The target is a thiamine-binding protein domain-containing protein, with the sequence: MNHKHIINMGIQIVPKSKNLDSYHLVDKAIEVIQKSGVKYVVTPFETVMEGEQKELMEIAQKAQEAVLNAGADEVLVYYRMQIRKTKDVWIMDKIEKYTP

The starting binder is a nanobody (VHH), with the sequence: QVQLQESGGGLVQAGGSLRLSCTTSGFTISTATLSWFRQAPGEEREFVGEIGAGDRYTRYADSVKGRFTISRDNAKNTFYLQMNSLKTEDTAVYYCARWRNGVNPDNALGYYDPWGQGTQVTVSS

The two are predicted to dock like this:
């Protein structure tokens, strides 16, 4: 029986384009993530996704491809992962410790 | 209009079982992350468990793990909390809620919208 531990994965895509607005291009990446159905939060610097690592990696690759297909000449992509060997990682555990 | 409504609460003896239902409308249940919370008198709402969109995962609070099971029936727009081996400390109002992607709320519970109105579960000794 295979374990599928939940991870948190942040993705930040910084597009470069001569002709297109960066916020518009980033919205194409967010659309991919939104349509995937995964649980996520948007921060000022990155989108943090929560799920199985293989699926999150596939979503991230589709998101960066979508930005290039939308007309970006170049993308700079930062991935950030929190992976536990035997336990799941939950966004809400991080948020709840700061809630009264 | 997005709506959630719990049902199936009631009085049950310790050691018994109860199944709660959360009937939904106004969204596609199969693509949503759905959660159960509970609140005892004088306490804060506490997380009970969650089923990820597309059945990607289930997650349970340690206090209920092994006793409670979440499932969904997409054809009926309903998801369930099966509660087994009930204890008196499980007595609470139970709420269902939907995770809301893309929001930036002031507090942890603000990530959920909408909430159901709650159903009372009372476990007698």
């Amino acid at each position: 029986m295979n374990h599928k531990h939940i991870i948190n994965m942040g993705i930040q895509i910084v597009p470069k384009s001569k002709n297109l607005d960066s916020y518009h291009l980033v919205d194409k990446a967010i659309e991919v993530i939104q349509k995937s159905g995964v649980k996520y939060v948007v921060t000022p610097f990155e989108t943090v996704m929560e799920g199985e690592q293989k699926e999150l990696m596939e979503i991230a690759q589709k998101a960066q491809e979508a930005v290039l297909n939308a007309g970006a000449d170049e993308v700079l992509v930062y991935y950030r992962m929190q992976i536990r060997k035997t336990k799941d990682v939950w966004i809400m555990d991080k948020i709840e410790k700061y809630t009264p | 209009q997005v709506q959630l409504q719990e049902s199936g609460g009631g009085l049950v003896q310790a050691g018994g079982s109860l199944r709660l239902s959360c009937t939904t409308s106004g969204f596609t249940i199969s693509t949503a992350t759905l959660s159960w919370f509970r609140q005892a008198p004088g306490e804060e709402r506490e997380f009970v468990g969650e089923i990820g969109a597309g059945d990607r995962y289930t997650r349970y609070a340690d206090s209920v793990k092994g006793r409670f099971t979440i499932s969904r029936d997409n054809a009926k727009n309903t998801f369930y909390l099966q509660m087994n081996s009930l204890k008196t400390e499980d007595t609470a109002v139970y709420y269902c809620a939907r995770w809301r992607n893309g929001v930036n709320p002031d507090n942890a519970l603000g990530y959920y919208d909408p909430w159901g109105q709650g159903t009372q579960v009372t476990v007698s000794s």

The site centers on target residues S36 to T43, which run from a helix through a loop into a strand. Around them lie target I6, E50 and E55 and a partly helical stretch from W90 to P100. In the binder's CDR2 loop, E50, R56 and R59 form salt bridges with target K39, E55 and D93, respectively, while CDR3 lies against the strand and target M92, I95 and E96.

Numbering is sequential along each chain and follows no antibody scheme. All structures and binding effects are computed rather than measured.

## Mutant 1: R56F+G102T

Predicted affinity for R56F+G102T is greatly diminished versus the starting design, which remains the current lead. Binder R56 normally pairs with target E55 and hydrogen-bonds to the backbone of target S36, and phenylalanine can do neither. Threonine adds bulk where binder G102 grazes target Y40. The mutant cannot be placed reliably on the target, so either substitution may be responsible.

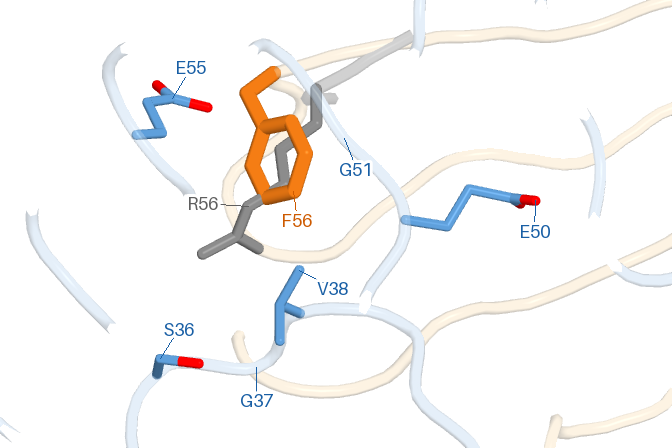
R56F near target S36, V38 and E55, with the old side chain gray, the new one orange and target residues blue. These views use one predicted model apiece and draw its polar contacts as dashes; the text counts only contacts that most of the models share.

## Mutant 2: A53P

Modelled affinity after A53P stands below that of the current lead. Proline rests against target G37, which alanine only brushes, but binder R56 loses its hydrogen bond to the backbone of target S36. The rigid ring may shift CDR2 enough to cost more than the added packing returns.

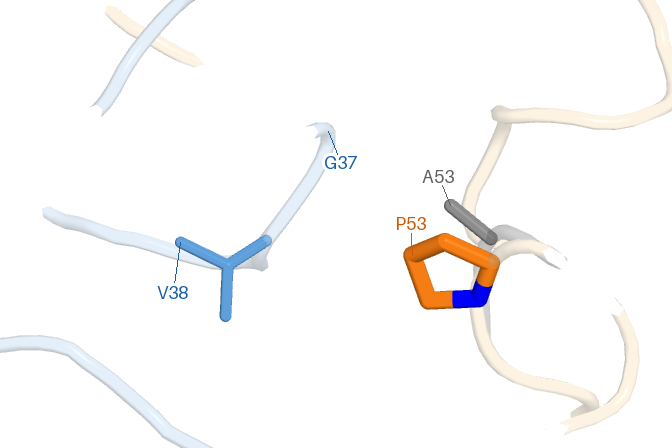
A53P beside target G37 and V38.

## Mutant 3: R56Y+R59S

With R56Y+R59S, predicted binding worsens sharply. The substitutions remove the arginines that pair with target E55 and D93, and serine is probably too short to cover target W90 as binder R59 does. No dependable complex emerges, so the loss of charge pairing is only a likely explanation.

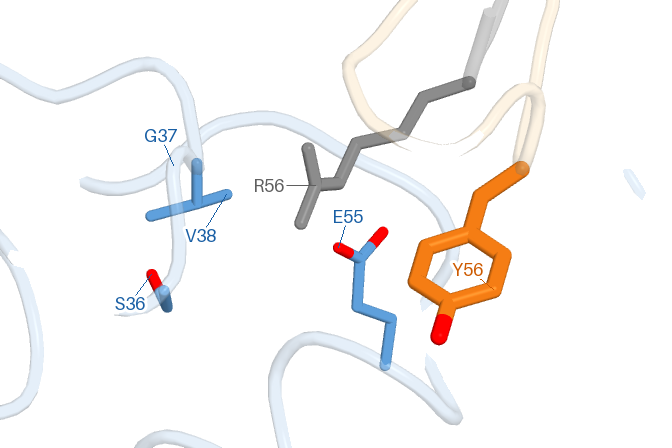
R56Y with target S36, G37, V38 and E55.

## Mutant 4: E50T

The E50T mutant is predicted to bind the target more loosely. Binder E50 forms a salt bridge with target K39 but also lies near the like charge of target E50. Threonine makes no lasting target contact, although binder Y57 gains a hydrogen bond to target E50. The salt bridge appears to be worth more than this new bond and any relief from repulsion.

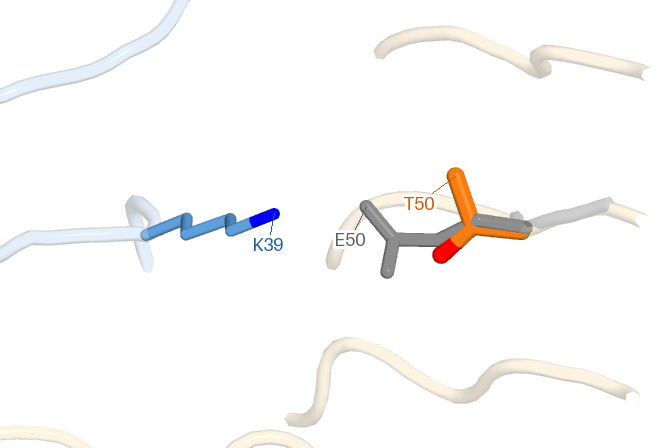
E50T beside target K39.

## Mutant 5: E50Y+R59Y+N101L+Y112W

Computed affinity for E50Y+R59Y+N101L+Y112W is greatly diminished. The tyrosines cannot form the salt bridges to target K39 and D93, leucine lacks the amide suited to the backbone of target V38 and Y40, and tryptophan enlarges the ring against target M92. The mutant's position on the target is uncertain, and these possible costs cannot be separated.

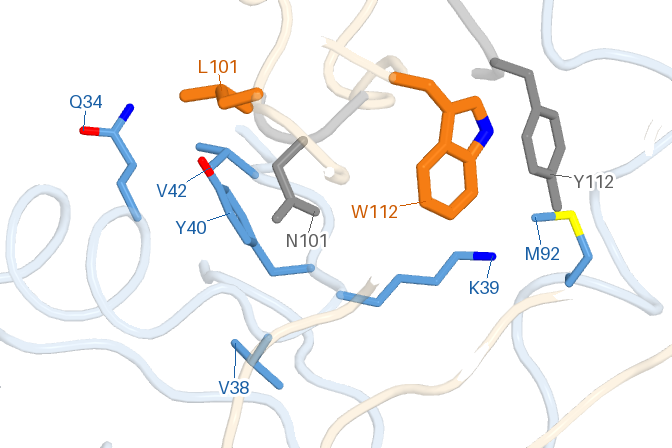
N101L+Y112W with target V38, K39, Y40 and M92.

## Mutant 6: N101M+G102Y+A108L+Y111M

Predicted affinity after N101M+G102Y+A108L+Y111M stands far below that of the current lead. CDR3 gives up the polar side chain of N101, the flexibility of G102 and the ring of Y111, which lies on target V41 and I95. It also gains bulk beside target E96. With no trustworthy model of the complex, the cause remains open.

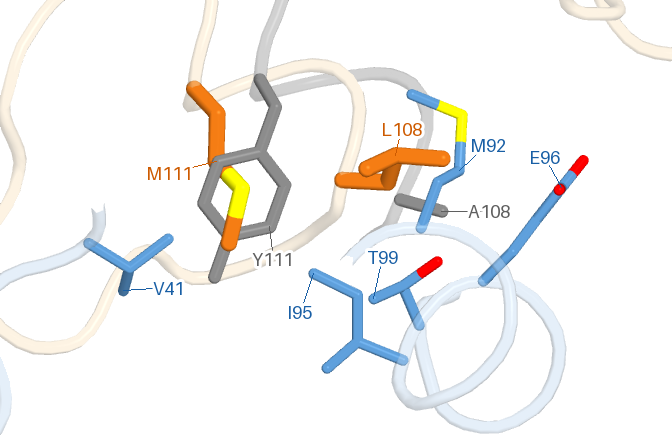
A108L+Y111M with target V41, M92, I95 and E96.

## Mutant 7: A108G+Y112P

With A108G+Y112P, modelled binding worsens greatly. Glycine removes the methyl group next to target E96, while proline removes the aromatic ring on target M92 and constrains the backbone. Lost packing or a distorted CDR3 could account for this, but the mutant's contacts cannot be assigned.

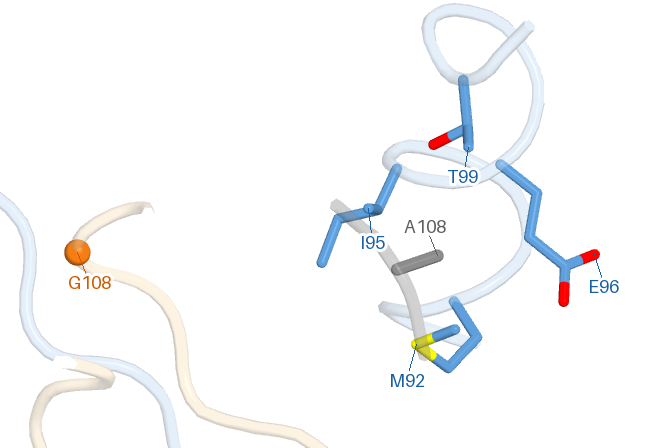
A108G laid onto the earlier design's pose, near target M92, I95, E96 and T99.

## Mutant 8: W99Y+P105S+N107S+A108Y

The W99Y+P105S+N107S+A108Y mutant is predicted to bind more tightly and becomes the current lead. Binder Y99 keeps tryptophan's contacts with target K39 and M92, trading the one with target V41 for a hydrogen bond to the backbone of target Y40. Where alanine meets only target E96, binder Y108 spreads across target M92, I95 and E96, and its backbone hydrogen-bonds to target T99. The two serines make little or no contact.

Elsewhere, binder G102 gains a backbone-to-backbone hydrogen bond with target Y40 and binder N101 settles against target K39, while binder Y111 leaves target V41. Better strand bonding and helix coverage plausibly explain the gain, though no substitution can be credited alone.

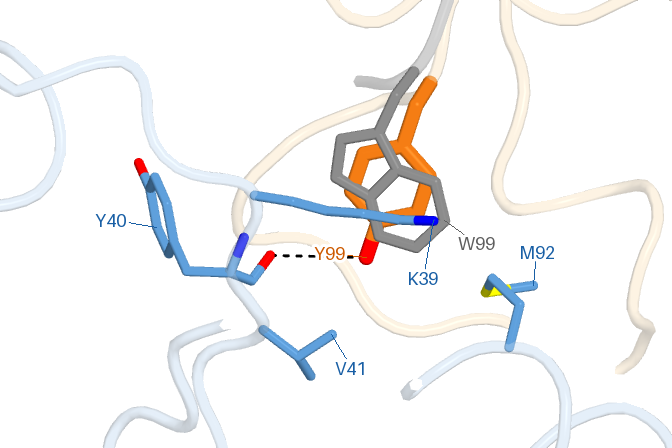
W99Y with target K39, Y40, V41 and M92.

## Mutant 9: R56Y+Y57W

Expected affinity for R56Y+Y57W is diminished versus the current lead. Binder W57 keeps the contacts with target I6 and W90 and adds target K39. Binder Y56 still touches target E55, but without the salt bridge or the hydrogen bond to target S36, and binder G102 loses its bond to target Y40. Extra aromatic surface seems a poor exchange for these polar interactions.

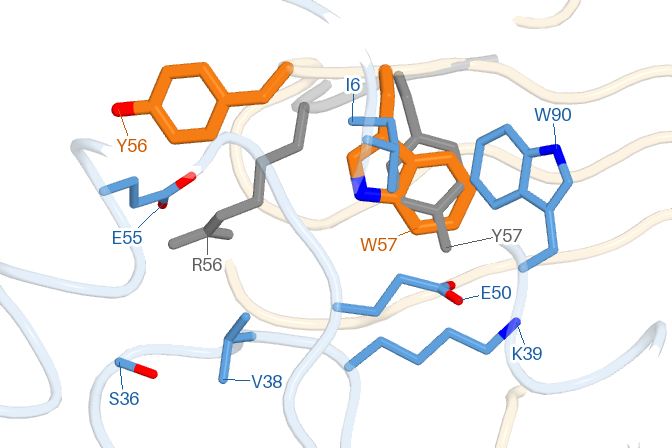
R56Y+Y57W with target I6, S36, K39, E55 and W90.

## Mutant 10: N101V+Y108L

Computed affinity after N101V+Y108L stands far below that of the current lead. Valine still touches target Y40 but loses asparagine's hydrogen bonds to the backbone of target V38 and Y40. Leucine retains target M92 and E96 but loses target I95 and the bond to target T99. Both the strand and the helix are less engaged, and either loss could contribute.

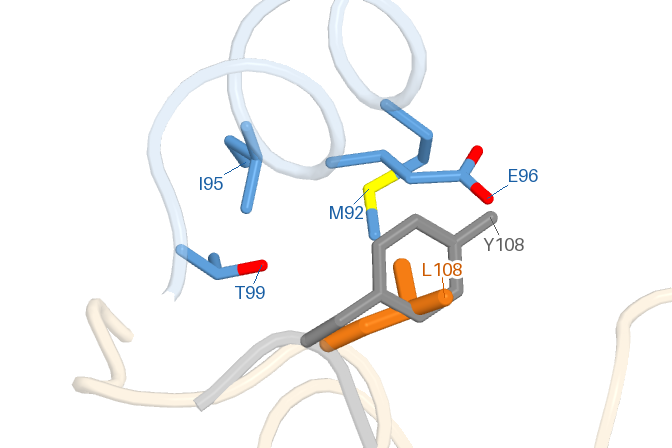
Y108L with target M92, I95, E96 and T99.

## Mutant 11: Y57R+N101L

With Y57R+N101L, predicted binding worsens sharply. Binder L101 preserves the packing against target K39 and Y40 but not the backbone hydrogen bonds, suggesting that filling this space is not enough. Binder R57 keeps target I6 and loses target W90. Its neighbor R56 also releases target S36, V38 and E55, so the damage may come from both loops.

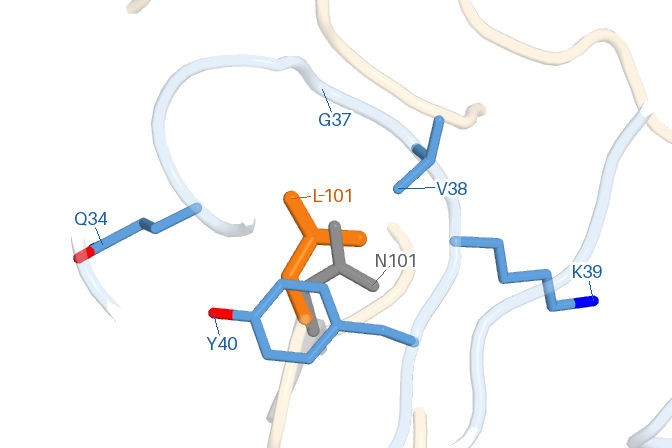
N101L with target G37, V38, K39 and Y40.

## Mutant 12: A53V+R59G+Y99L+N101L

The A53V+R59G+Y99L+N101L mutant is predicted to bind far more loosely. Glycine removes the partner of target D93, the leucine side chains cannot hydrogen-bond to the backbone around target Y40, and valine adds bulk near target G37. These are chemical expectations only, because no reliable binding arrangement is found.

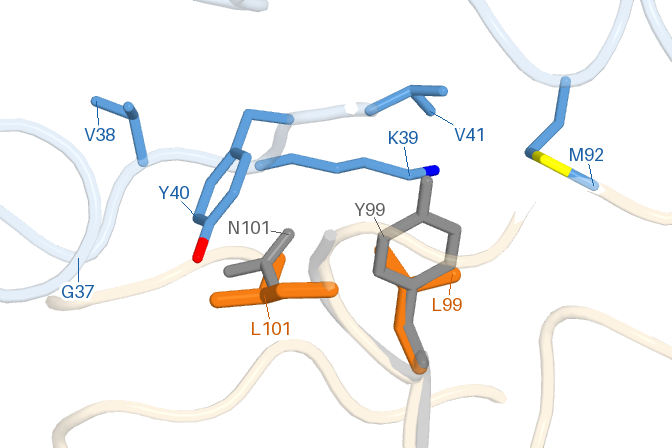
Y99L+N101L laid onto the earlier design's pose, near target V38, K39, Y40 and M92.

## Mutant 13: Y112D

Modelled affinity for Y112D is diminished. In the current lead, binder Y112 only grazes target M92, and aspartate makes no stable contact. Binder F47 and L109 now pack against target M92, while binder Y99 loses that contact and binder N104 loses a hydrogen bond to the backbone of target V42. The ring at 112 may therefore help mainly by holding CDR3 in shape.

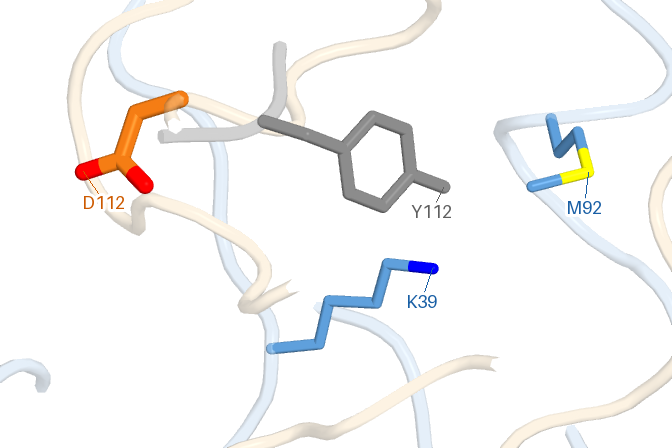
Y112D with target K39 and M92.

## Mutant 14: V103I

Predicted affinity after V103I stands about level with that of the current lead, and the substitution is not carried forward. Both side chains only skim target V41, so the extra carbon apparently finds little to engage.

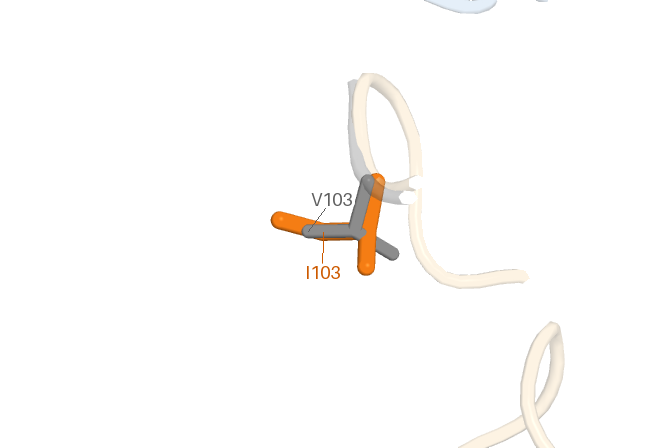
V103I, with no target residue close enough to be drawn.

## Mutant 15: T33I

With T33I, predicted binding improves, and this mutant becomes the current lead. Threonine in CDR1 scarcely reaches target K39, whereas isoleucine packs against it. Lysine has a long hydrocarbon stem below its charge, which probably suits the larger nonpolar neighbor. CDR3 also adjusts: binder G102 gains a backbone-to-backbone hydrogen bond with target V42, while binder N104 exchanges its bond to that residue for packing on target V41.

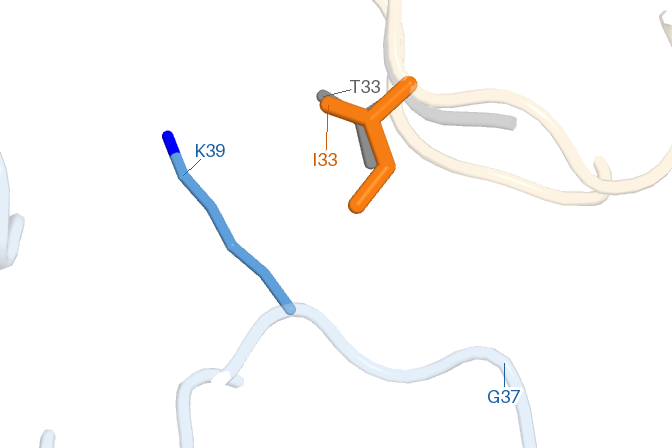
T33I beside target G37 and K39.

## Mutant 16: G52A+G110A

The G52A+G110A mutant is predicted to bind more tightly and becomes the current lead. Neither position holds a target contact before or after, but binder Y57 now packs against target E50 and hydrogen-bonds to it. Alanine permits fewer backbone conformations than glycine and may steady the loops in their bound shape. The contacts do not establish this, or show which substitution matters.

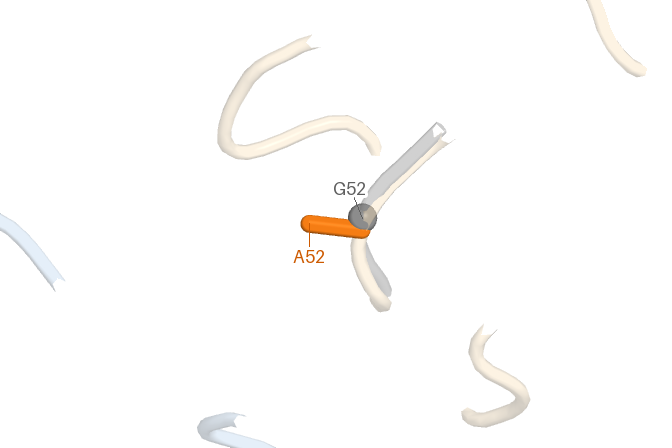
G52A, with no target residue near enough to be shown.

## Mutant 17: Y57E+G102A+N104Y+S107R

Computed affinity for Y57E+G102A+N104Y+S107R is greatly diminished. Binder E57 loses the tyrosine's contacts with target I6, E50 and W90 and puts a negative charge near target E52. Binder A102 keeps the backbone bond to target V42 but not that to target Y40, and binder R56 releases target G37. Binder Y104 adds contacts with target V42, T43 and I95, apparently too little to compensate, while binder R107 hardly reaches the target.

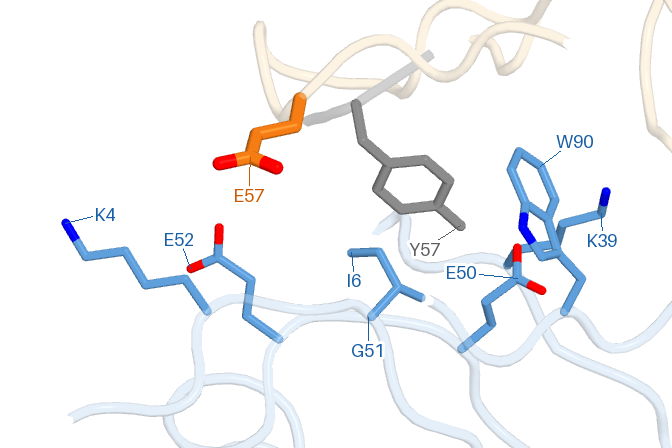
Y57E with target I6, E50, E52 and W90.

## Mutant 18: Y57M

Predicted affinity after Y57M stands far below that of the current lead. Methionine touches target I6 and G51 but loses target W90 and both the packing and the hydrogen bond with target E50. Binder R56 also loses its bonds to the backbone of target S36 and G37. This single substitution suggests that a flexible nonpolar chain cannot replace the tyrosine, which may also brace its neighbor.

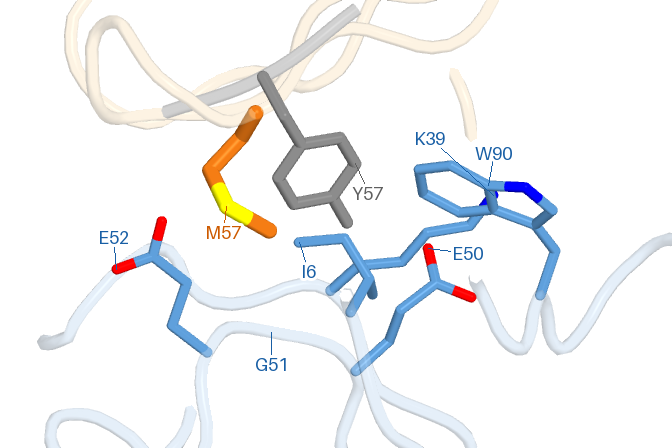
Y57M with target I6, E50, G51 and W90.

## Final design and target preferences

The best design overall is mutant 16, which carries T33I+G52A+W99Y+P105S+N107S+A108Y+G110A. It is predicted to bind far better than the starting design, and its interface is modelled with confidence.

Its sequence is: QVQLQESGGGLVQAGGSLRLSCTTSGFTISTAILSWFRQAPGEEREFVGEIAAGDRYTRYADSVKGRFTISRDNAKNTFYLQMNSLKTEDTAVYYCARYRNGVNSDSYLAYYDPWGQGTQVTVSS

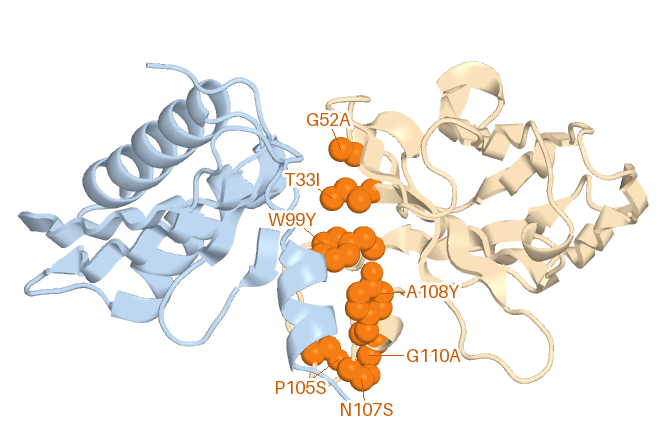
The whole final complex, with the target pale blue, the binder pale orange and side chains that differ from the start as orange spheres.

The predictions favor a CDR2 that matches the target's charges: glutamate at binder 50 for target K39, and arginines at binder 56 and 59 for target E55 and D93. Binder 57 favors tyrosine, which covers target I6 and W90 and hydrogen-bonds to target E50. Isoleucine at binder 33 adds nonpolar packing on target K39. Single substitutions support the choices at 33, 50 and 57, whereas the arginines are changed only in combinations.

In CDR3, the favored designs hydrogen-bond to the target backbone from V38 to V42 through binder Y99, N101 and G102, and cover target M92 and I95 with the aromatic rings of binder Y108 and Y111. This evidence also comes from combined substitutions. Behind the contact surface, tyrosine at binder 112 and the pair of alanines at 52 and 110 are favored, possibly for loop shape.

The predictions argue against removing the salt bridges, placing nonpolar side chains at binder 101, replacing the tyrosine at 57, or introducing proline at 53 or aspartate at 112. Added packing generally fails to pay when it comes at the expense of the polar contacts that anchor these loops.